Editing a nanobody against toluene 4-monooxygenase protein C

The target, toluene 4-monooxygenase protein C from Actinomycetospora: MPESTYTPVASLETVRERATTAVTVSGRRVLLVHVDGEVHAYDNRCPHRAWPLERGTLADGVLTCANHRYTFDAATGRGIDAGGCDLVAYPCRVDDEGTVAVAVPRGRALDLDRGRGPTLGT

The starting nanobody, numbered sequentially rather than by an antibody scheme: QLQLVESGGGLVQPGGSLRLSCEASGFTVSTSSMYWYRQAPGKQRELVAFISSLGGTKYADSVKGRFTISRDNAKNTVYLQMNSLRPEDTAIYYCVTVRAYLGEKPDYWGKGTPVTVSS

The predicted pose of the binder on its target:
């Protein structure tokens, strides 16, 4: 049966061994983080100026953007000291074989990322 | 059913202390991100304190050194110890958690506990 929208992107072992892991899924850059036994997936672009979050740091469940020191709760994507902005989260799962898969909405999320705003049909 | 119930607010003079409590049900505090927000009359809600599931803490600059977030896992409760209170700390204080699922991160808010710092 097809698993709609989920794309395998990494092994759990790789994601657990790194502070962050960036992957490309359906034309989008996605940041994977491991926090407290779970893997979470976020758009890799910091809400402020789209700086790559993969250049930041993850410590004690706090993700810090390298450019402006915005901070986020890595487990939820909620902005802590982030000018009122939150991360964009994607559905993420890990199967029994340790494969991490992410669902990125094909039309809407890709259009917003590439075009910076909605297009027709949104 | 997820619930957050705040208590411990009240009237206190400047320089005083209060300890707010947030009792949680329907989820486990020790494995969750927990937040305290406040909202003063006529102002936007602001984050006051955060504790991650791993124990990392962050505070608003306006309260650093005066407020401490902590939790008691046996009681499934989060605390906000507020020392050296100032009139500008007057607000309704809300306990908040965020639940992650399927790419959406909904917020759950308590009803709030009012704090008034006044002579």
């Amino acid at each position: 049966m097809p698993e709609s929208t989920y794309t395998p992107v990494a092994s759990l072992e790789t994601v657990r061994e790194r502070a962050t892991t960036a992957v490309t899924v359906s034309g989008r850059r996605v940041l994977l983080v491991h926090v407290d036994g779970e893997v979470h997936a976020y758009d890799n672009r910091c809400p402020h100026r789209a700086w790559p979050l993969e250049r930041g740091t993850l410590a004690d469940g706090v993700l810090t953007c390298a450019n402006h020191r915005y901070t986020f709760d890595a487990a939820t994507g909620r902005g802590i000291d982030a000018g009122g902005c939150d991360l964009v989260a994607y559905p993420c799962r890990v199967d029994d074989e340790g494969t991490v898969a992410v669902a990125v909405p094909r039309g809407r999320a890709l259009d917003l990322d590439r075009g910076r705003g909605p297009t027709l049909g949104t | 059913q997820l619930q957050l119930v705040e208590s411990g607010g009240g009237l206190v003079q400047p320089g005083g202390s209060l300890r707010l409590s947030c009792e949680a049900s329907g989820f486990t505090v020790s494995t969750s991100s927990m937040y305290w927000y406040r909202q003063a009359p006529g102002k936007q809600r602001e984050l006051v304190a955060f504790i991650s599931s791993l124990g990392g803490t962050k505070y608003a600059d306006s309260v650093k050194g005066r407020f401490t977030i902590s939790r008691d896992n046996a009681k499934n409760t989060v605390y906000l110890q507020m020392n050296s209170l100032r009139p500008e700390d007057t607000a309704i204080y809300y306990c908040v958690t965020v639940r992650a699922y399927l790419g959406e991160k909904p917020d759950y808010w308590g009803k709030g506990t009012p704090v008034t710092v006044s002579s």

All structures and binding outcomes here were predicted by computer, and none was measured.

Round 1. K58F, in CDR2, gave what was predicted to be a worse binder. The lysine had rested against target V62 and I80, whereas the phenylalanine kept I80, left V62 and met D81. A flexible, positively charged chain may have suited this spot better than a rigid ring beside an aspartate. The starting design remained the reference, the running best on which each new edit was made.

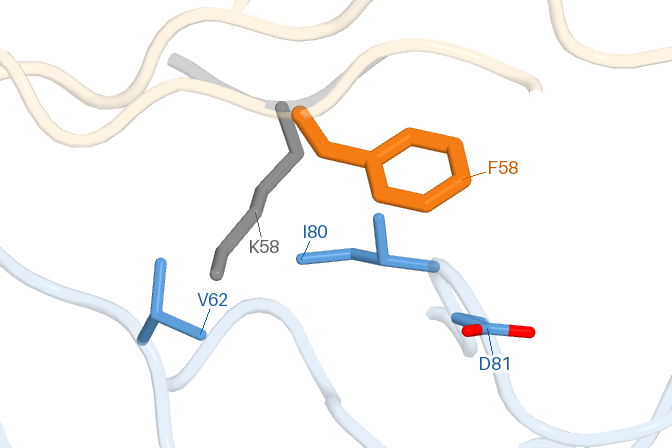
K58F with target V62, I80 and D81, showing the old side chain in gray, the new one in orange and the target's residues in blue. The close-ups each come from a single predicted structure, whose polar contacts are dashed; a bond that most other predictions lack is treated as absent in the text.

Round 2. G103L made no real difference to predicted binding. This CDR3 glycine had only grazed target A89, Y90 and P91, and the leucine found no lasting contact at all. Added hydrophobic surface generally pays off when it is buried, and this side chain apparently had nothing to settle against. The edit was not kept.

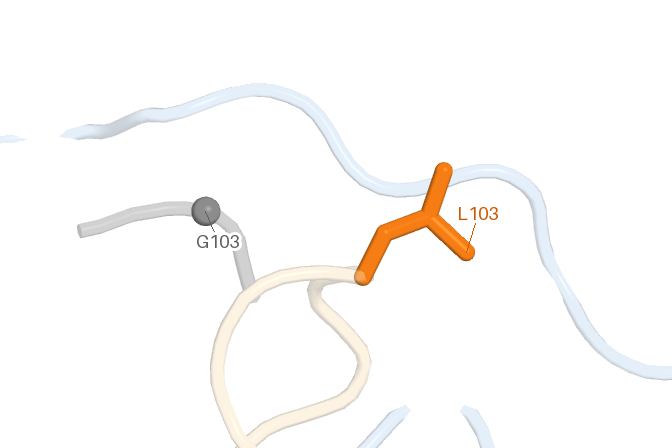
G103L, with the old binder laid onto the new pose and no target residue near enough to be drawn.

Round 3. In the G103V variant, modelled recognition of the target was intact but no better. Unlike leucine, the shorter valine did lean on target P91. Since all three residues performed about equally, binder position 103 probably lay at the rim of the interface, where such a contact counted for little. The glycine stayed.

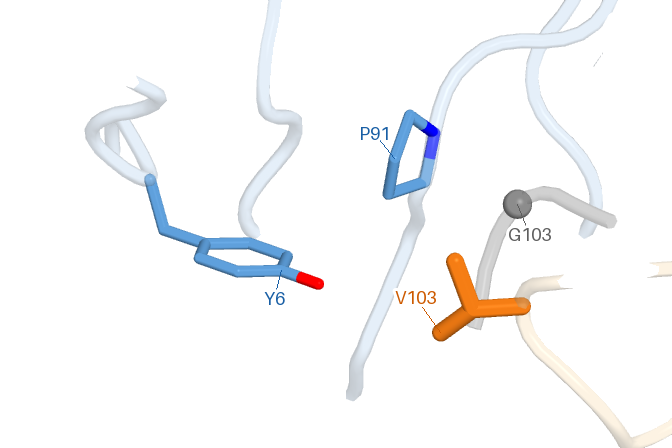
G103V with target Y6 and P91, the old binder laid onto the new pose.

Round 4. Once S53Y was introduced, the nanobody was predicted to bind neither more tightly nor more weakly. The CDR2 serine had formed a hydrogen bond with target D36, and the tyrosine instead spread across V35, D36, G61 and A75. The broader packing may have roughly repaid the lost bond. The reference did not change.

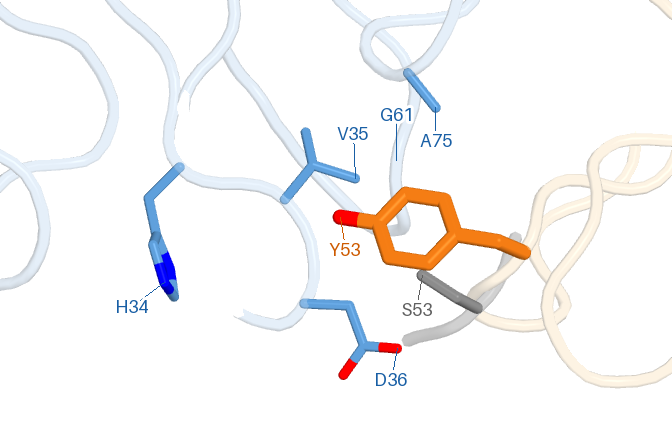
S53Y with target H34, V35, D36, G61 and A75.

Round 5. V98I+A100L+K105R, all in CDR3, gave a better binder in the prediction. Isoleucine kept the valine's contact with target T76 and also reached R78. Leucine brushed target H40 as well as A75, which the alanine had just reached. Arginine still lay against target T76, as the lysine had, but added a hydrogen bond to its backbone and a contact with A89. Slightly larger side chains of similar chemistry plausibly filled this area better, although no one edit could be given the credit. The triple variant became the reference.

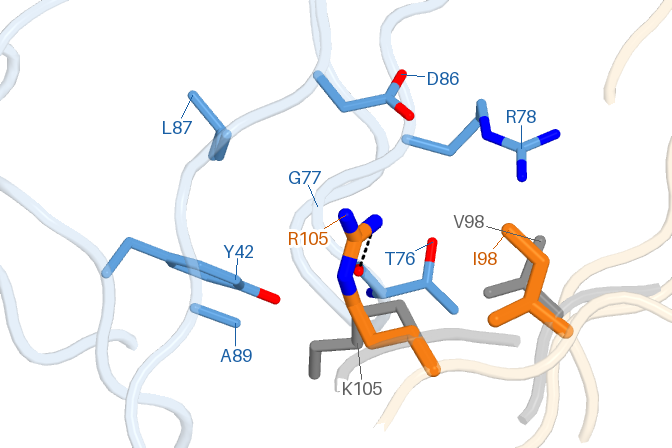
K105R and V98I with nearby target residues, including T76, R78, L87 and A89.

Round 6. Y35D made predicted binding much weaker. The CDR1 tyrosine had hydrogen-bonded to target D73 and T76 while lying against D73 and R78. With aspartate there, the nanobody could not be placed on the target with confidence, so there were no reliable new contacts to read. A negative charge beside target D73 may have contributed. The edit was dropped.

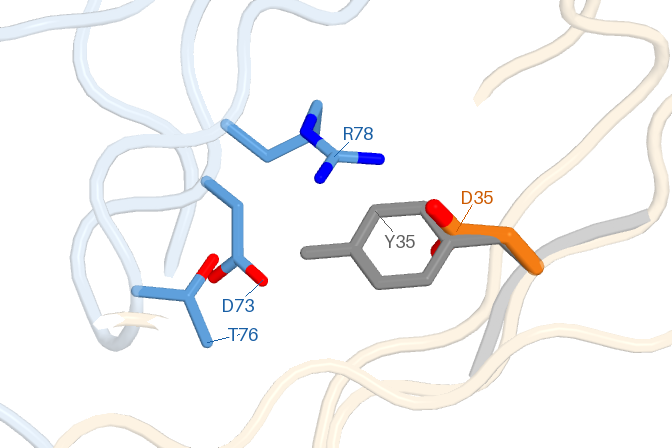
Y35D with target D73, T76 and R78, the variant laid onto the earlier design's pose.

Round 7. In the Y35T variant, computed recognition of the target held at about the same level. Threonine retained none of the tyrosine's contacts with target D73, T76 and R78. Binder Y37 also lost its hydrogen bond to target R78, and binder K58 came off V62. In exchange, binder T31 met target D36, while binder S52 and L54 met G61, which may have compensated. The tyrosine was therefore replaceable, and its loss alone could not explain round 6. It nevertheless stayed in the reference.

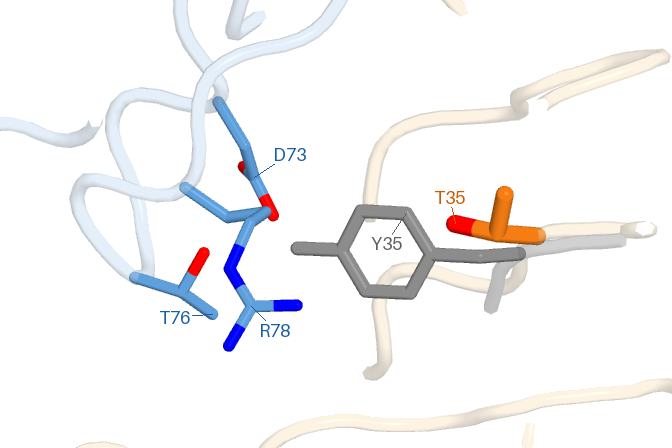
Y35T with target D73, T76 and R78.

Round 8. With L100T in place, the binder became neither tighter nor weaker in the model. The CDR3 leucine had only skimmed target H40 and A75. Threonine sat against T76 instead, and binder S53 picked up packing with target D36. At this stage position 100 did not seem to need a large hydrophobic residue, but the swap offered no gain and leucine was carried forward.

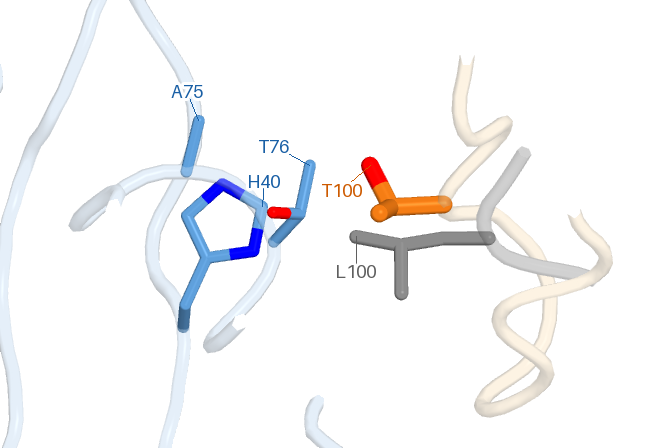
L100T with target H40, A75 and T76.

Round 9. S33N, in CDR1, produced what was expected to be a far worse binder. The serine had hydrogen-bonded to target D73, and the variant had no dependable bound arrangement. Asparagine can also donate a hydrogen bond, but its amide is bulkier and reaches farther than a serine hydroxyl. Size and geometry probably mattered here as well as polarity. Serine was retained.

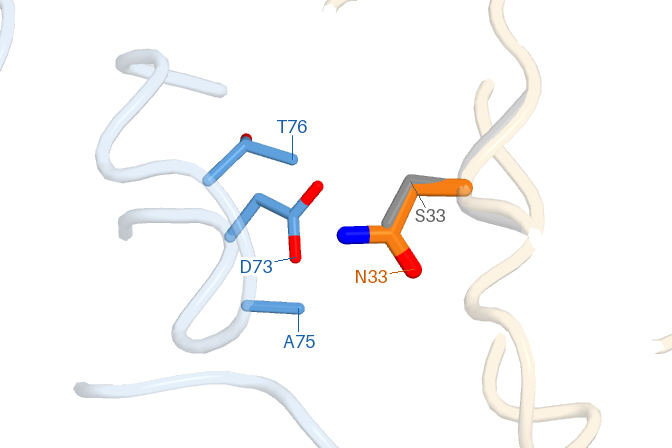
S33N with target D73, A75 and T76, the variant laid onto the earlier design's pose.

Round 10. S33M weakened modelled binding sharply. Methionine had no hydroxyl to offer target D73 in place of the serine's, and the binder's position on the target became uncertain. With both a polar and a nonpolar replacement failing, the simplest inference was that this site favored a small hydrogen bond donor. The reference stood.

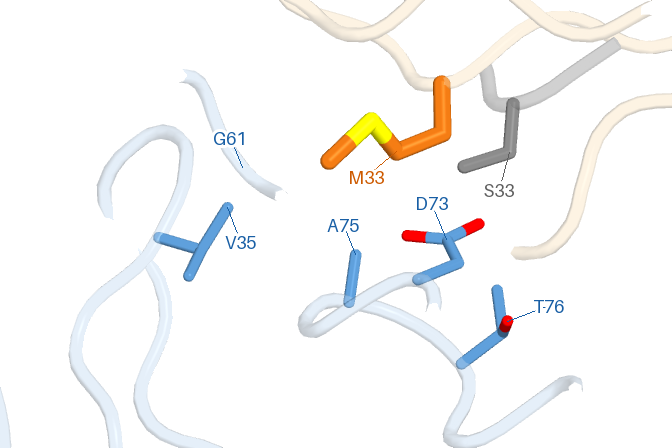
S33M with target V35, G61, D73, A75 and T76.

Round 11. In the S33R+Y35R+F50L variant, predicted recognition of the target was far poorer. All three original residues had touched target D73, the two in CDR1 through hydrogen bonds and F50 in CDR2 through packing that extended to I80. No convincing complex emerged. Arginines near an aspartate look attractive on paper, but these may have been too bulky, or been repelled by target R78. Their effects could not be separated from the loss of the phenyl ring, and the set was discarded.

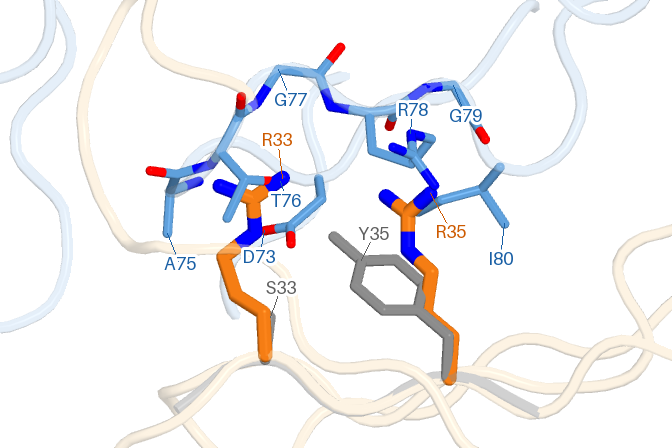
S33R and Y35R with target residues including D73, T76, R78 and I80, the variant laid onto the earlier design's pose.

Round 12. Once Y35N was introduced, the nanobody became a much weaker binder in the prediction. The tyrosine's contacts with target D73, T76 and R78 gave way to an unsettled complex. Because asparagine is neutral, charge repulsion could not be the whole story at this position. Aspartate and asparagine are both strongly polar and poorly suited to beta strands, unlike tyrosine and threonine, so local binder structure may have mattered. The contacts did not settle the question, and Y35 stayed.

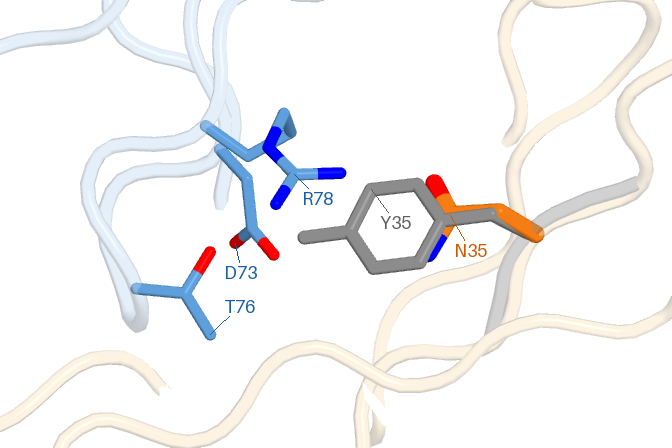
Y35N with target D73, T76 and R78, the variant laid onto the earlier design's pose.

Round 13. S52F+S53T+L54Y, in CDR2, yielded a far worse binder by computation. In the reference, S52 had hydrogen-bonded to the backbone of target D60, S53 had bonded to target D36, and L54 had nestled against target V35, D36 and D60. The variant found no trustworthy placement. Two new aromatic rings may have crowded a loop that ran close to the target. Position 53 had already accepted tyrosine, which cast more suspicion on the other edits without proving anything. None was kept.

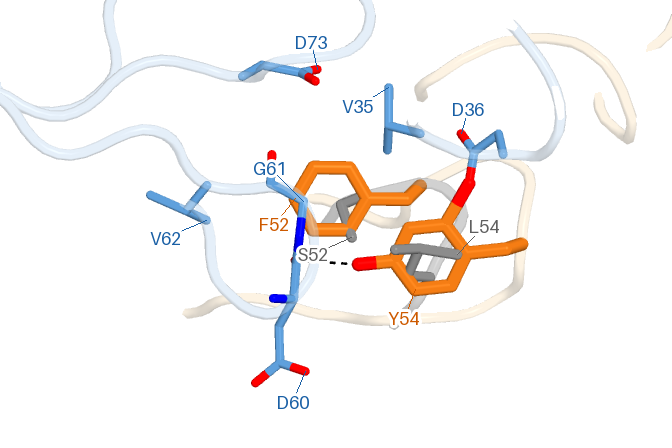
L54Y and S52F with target residues including V35, D36, D60 and G61.

Round 14. F50W+K58P+R105K made expected binding far weaker, and the bound geometry was left unresolved. Binder F50 and K58 had both covered target I80, while binder R105 had held the backbone of target T76. Tryptophan may have overfilled its space, proline may have distorted the binder's backbone, and lysine reversed part of round 5. Any of these could have contributed, and the reference was unchanged.

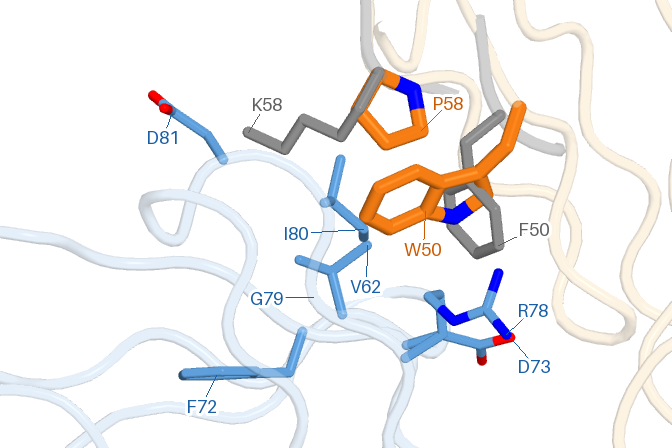
F50W and K58P with target residues including V62, D73 and I80, the variant laid onto the earlier design's pose.

Round 15. In the S52R+L54N+G56S variant, modelled recognition was much poorer. All three CDR2 positions had faced target D60: the serine bonded to its backbone, the leucine lay against it and the glycine just reached it. The variant had no reliable binding mode. As in round 13, S52 had been enlarged and L54 replaced together, so the cause stayed ambiguous. Adding a positive charge near this acidic patch did not rescue the combination, which was set aside.

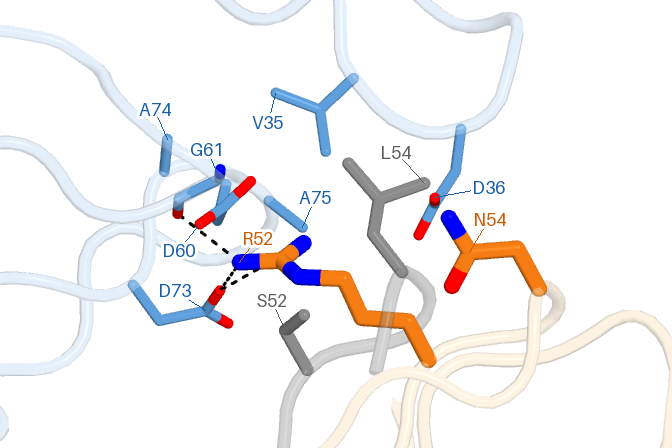
S52R and L54N with target residues including V35, D36, D60 and D73.

Round 16. Once G56A was introduced, the nanobody was predicted to bind more tightly. Where the CDR2 glycine had made only glancing contact with target D60, the alanine packed against it. The added methyl group probably filled a small gap, and it may also have made the loop less flexible. G56A joined the reference.

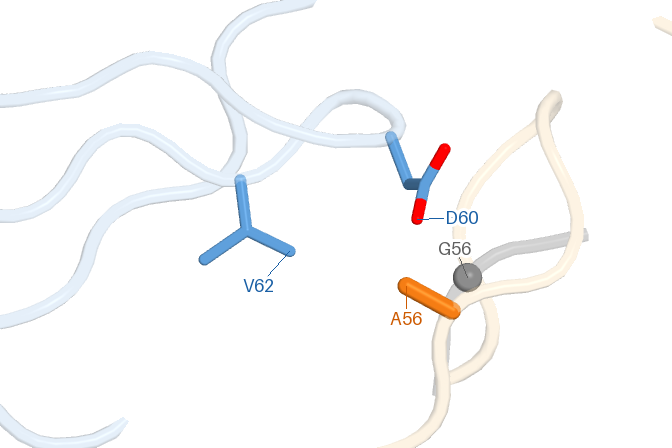
G56A with target D60 and V62.

Round 17. D107E, in CDR3, gave what was predicted to be a better binder. Aspartate and glutamate both formed a salt bridge with target R78, so the contacts alone did not explain the gain. Glutamate's extra methylene may have let the same charge reach its partner with less strain. This edit was also carried into the reference.

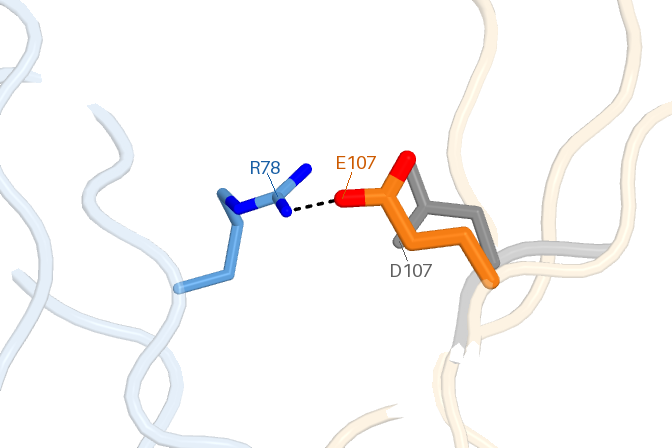
D107E with target R78.

Round 18. K58F+I98W+E107F made computed binding much weaker. F58 kept the lysine's contact with target I80 but lost V62, and W98 touched the same target residues as the isoleucine, T76 and R78. F107 gave up the salt bridge to target R78 and found no stable partner. Elsewhere, binder Y37 lost its hydrogen bond to target R78, and binder S53 and L54 came off D36. Stripping polar partners from the target arginine was a plausible cause, but K58F had already hurt on its own and the tryptophan's share was unknown. The set was rejected.

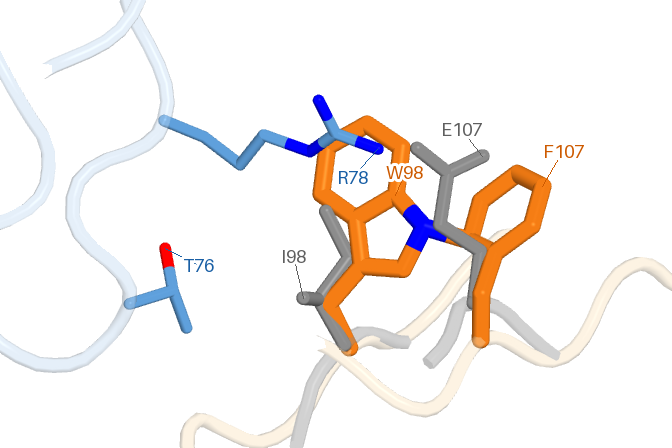
I98W and E107F with target T76 and R78.

The best design overall carried G56A+V98I+A100L+K105R+D107E. It had a confidently modelled interface and was predicted to bind far better than the starting nanobody.

Its sequence: QLQLVESGGGLVQPGGSLRLSCEASGFTVSTSSMYWYRQAPGKQRELVAFISSLGATKYADSVKGRFTISRDNAKNTVYLQMNSLRPEDTAIYYCVTIRLYLGERPEYWGKGTPVTVSS

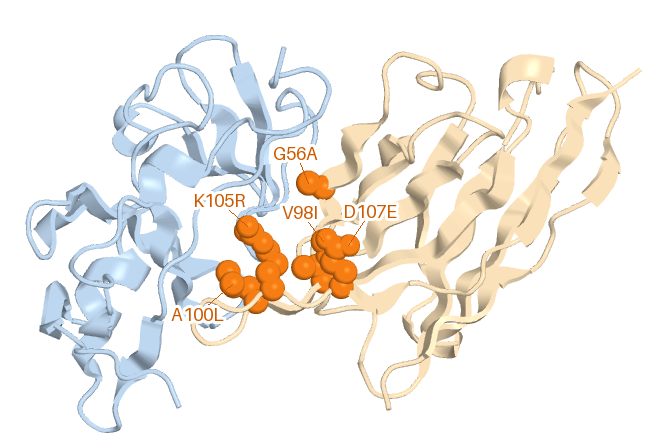
The whole final complex, with the target in pale blue, the binder in pale orange and the side chains that differ from the start as orange spheres.

The predictions favored a binder that gave target D73, T76 and R78 well-fitted polar partners. At binder position 33 that meant a small serine bonded to D73. At 35, tyrosine bonded to D73 and T76, although threonine was tolerated. Target R78 was held by the binder's framework Y37 and by an acid at 107, preferably glutamate. In CDR3, the favored combination was aliphatic I98 against target T76 and R78, R105 bonded to the target backbone at T76 and L87, and L100, which in the final complex lay against target H40, Y42, T76 and A89.

Around that center, the predictions favored close packing with little added bulk. Binder L47, F50 and K58 covered target I80, with lysine preferred to phenylalanine at 58. Binder S52, L54 and A56 fitted around target D60, supplying a small hydroxyl, an aliphatic chain and a methyl group. Positions 53, 100 and 103 accepted the single edits tried without gaining from them. The changes to avoid were larger residues at 33, aspartate or asparagine at 35, and combinations that put bulk at 52, replaced F50 or removed the acid at 107. Every predicted gain came from modestly enlarging side chains while keeping their general chemistry.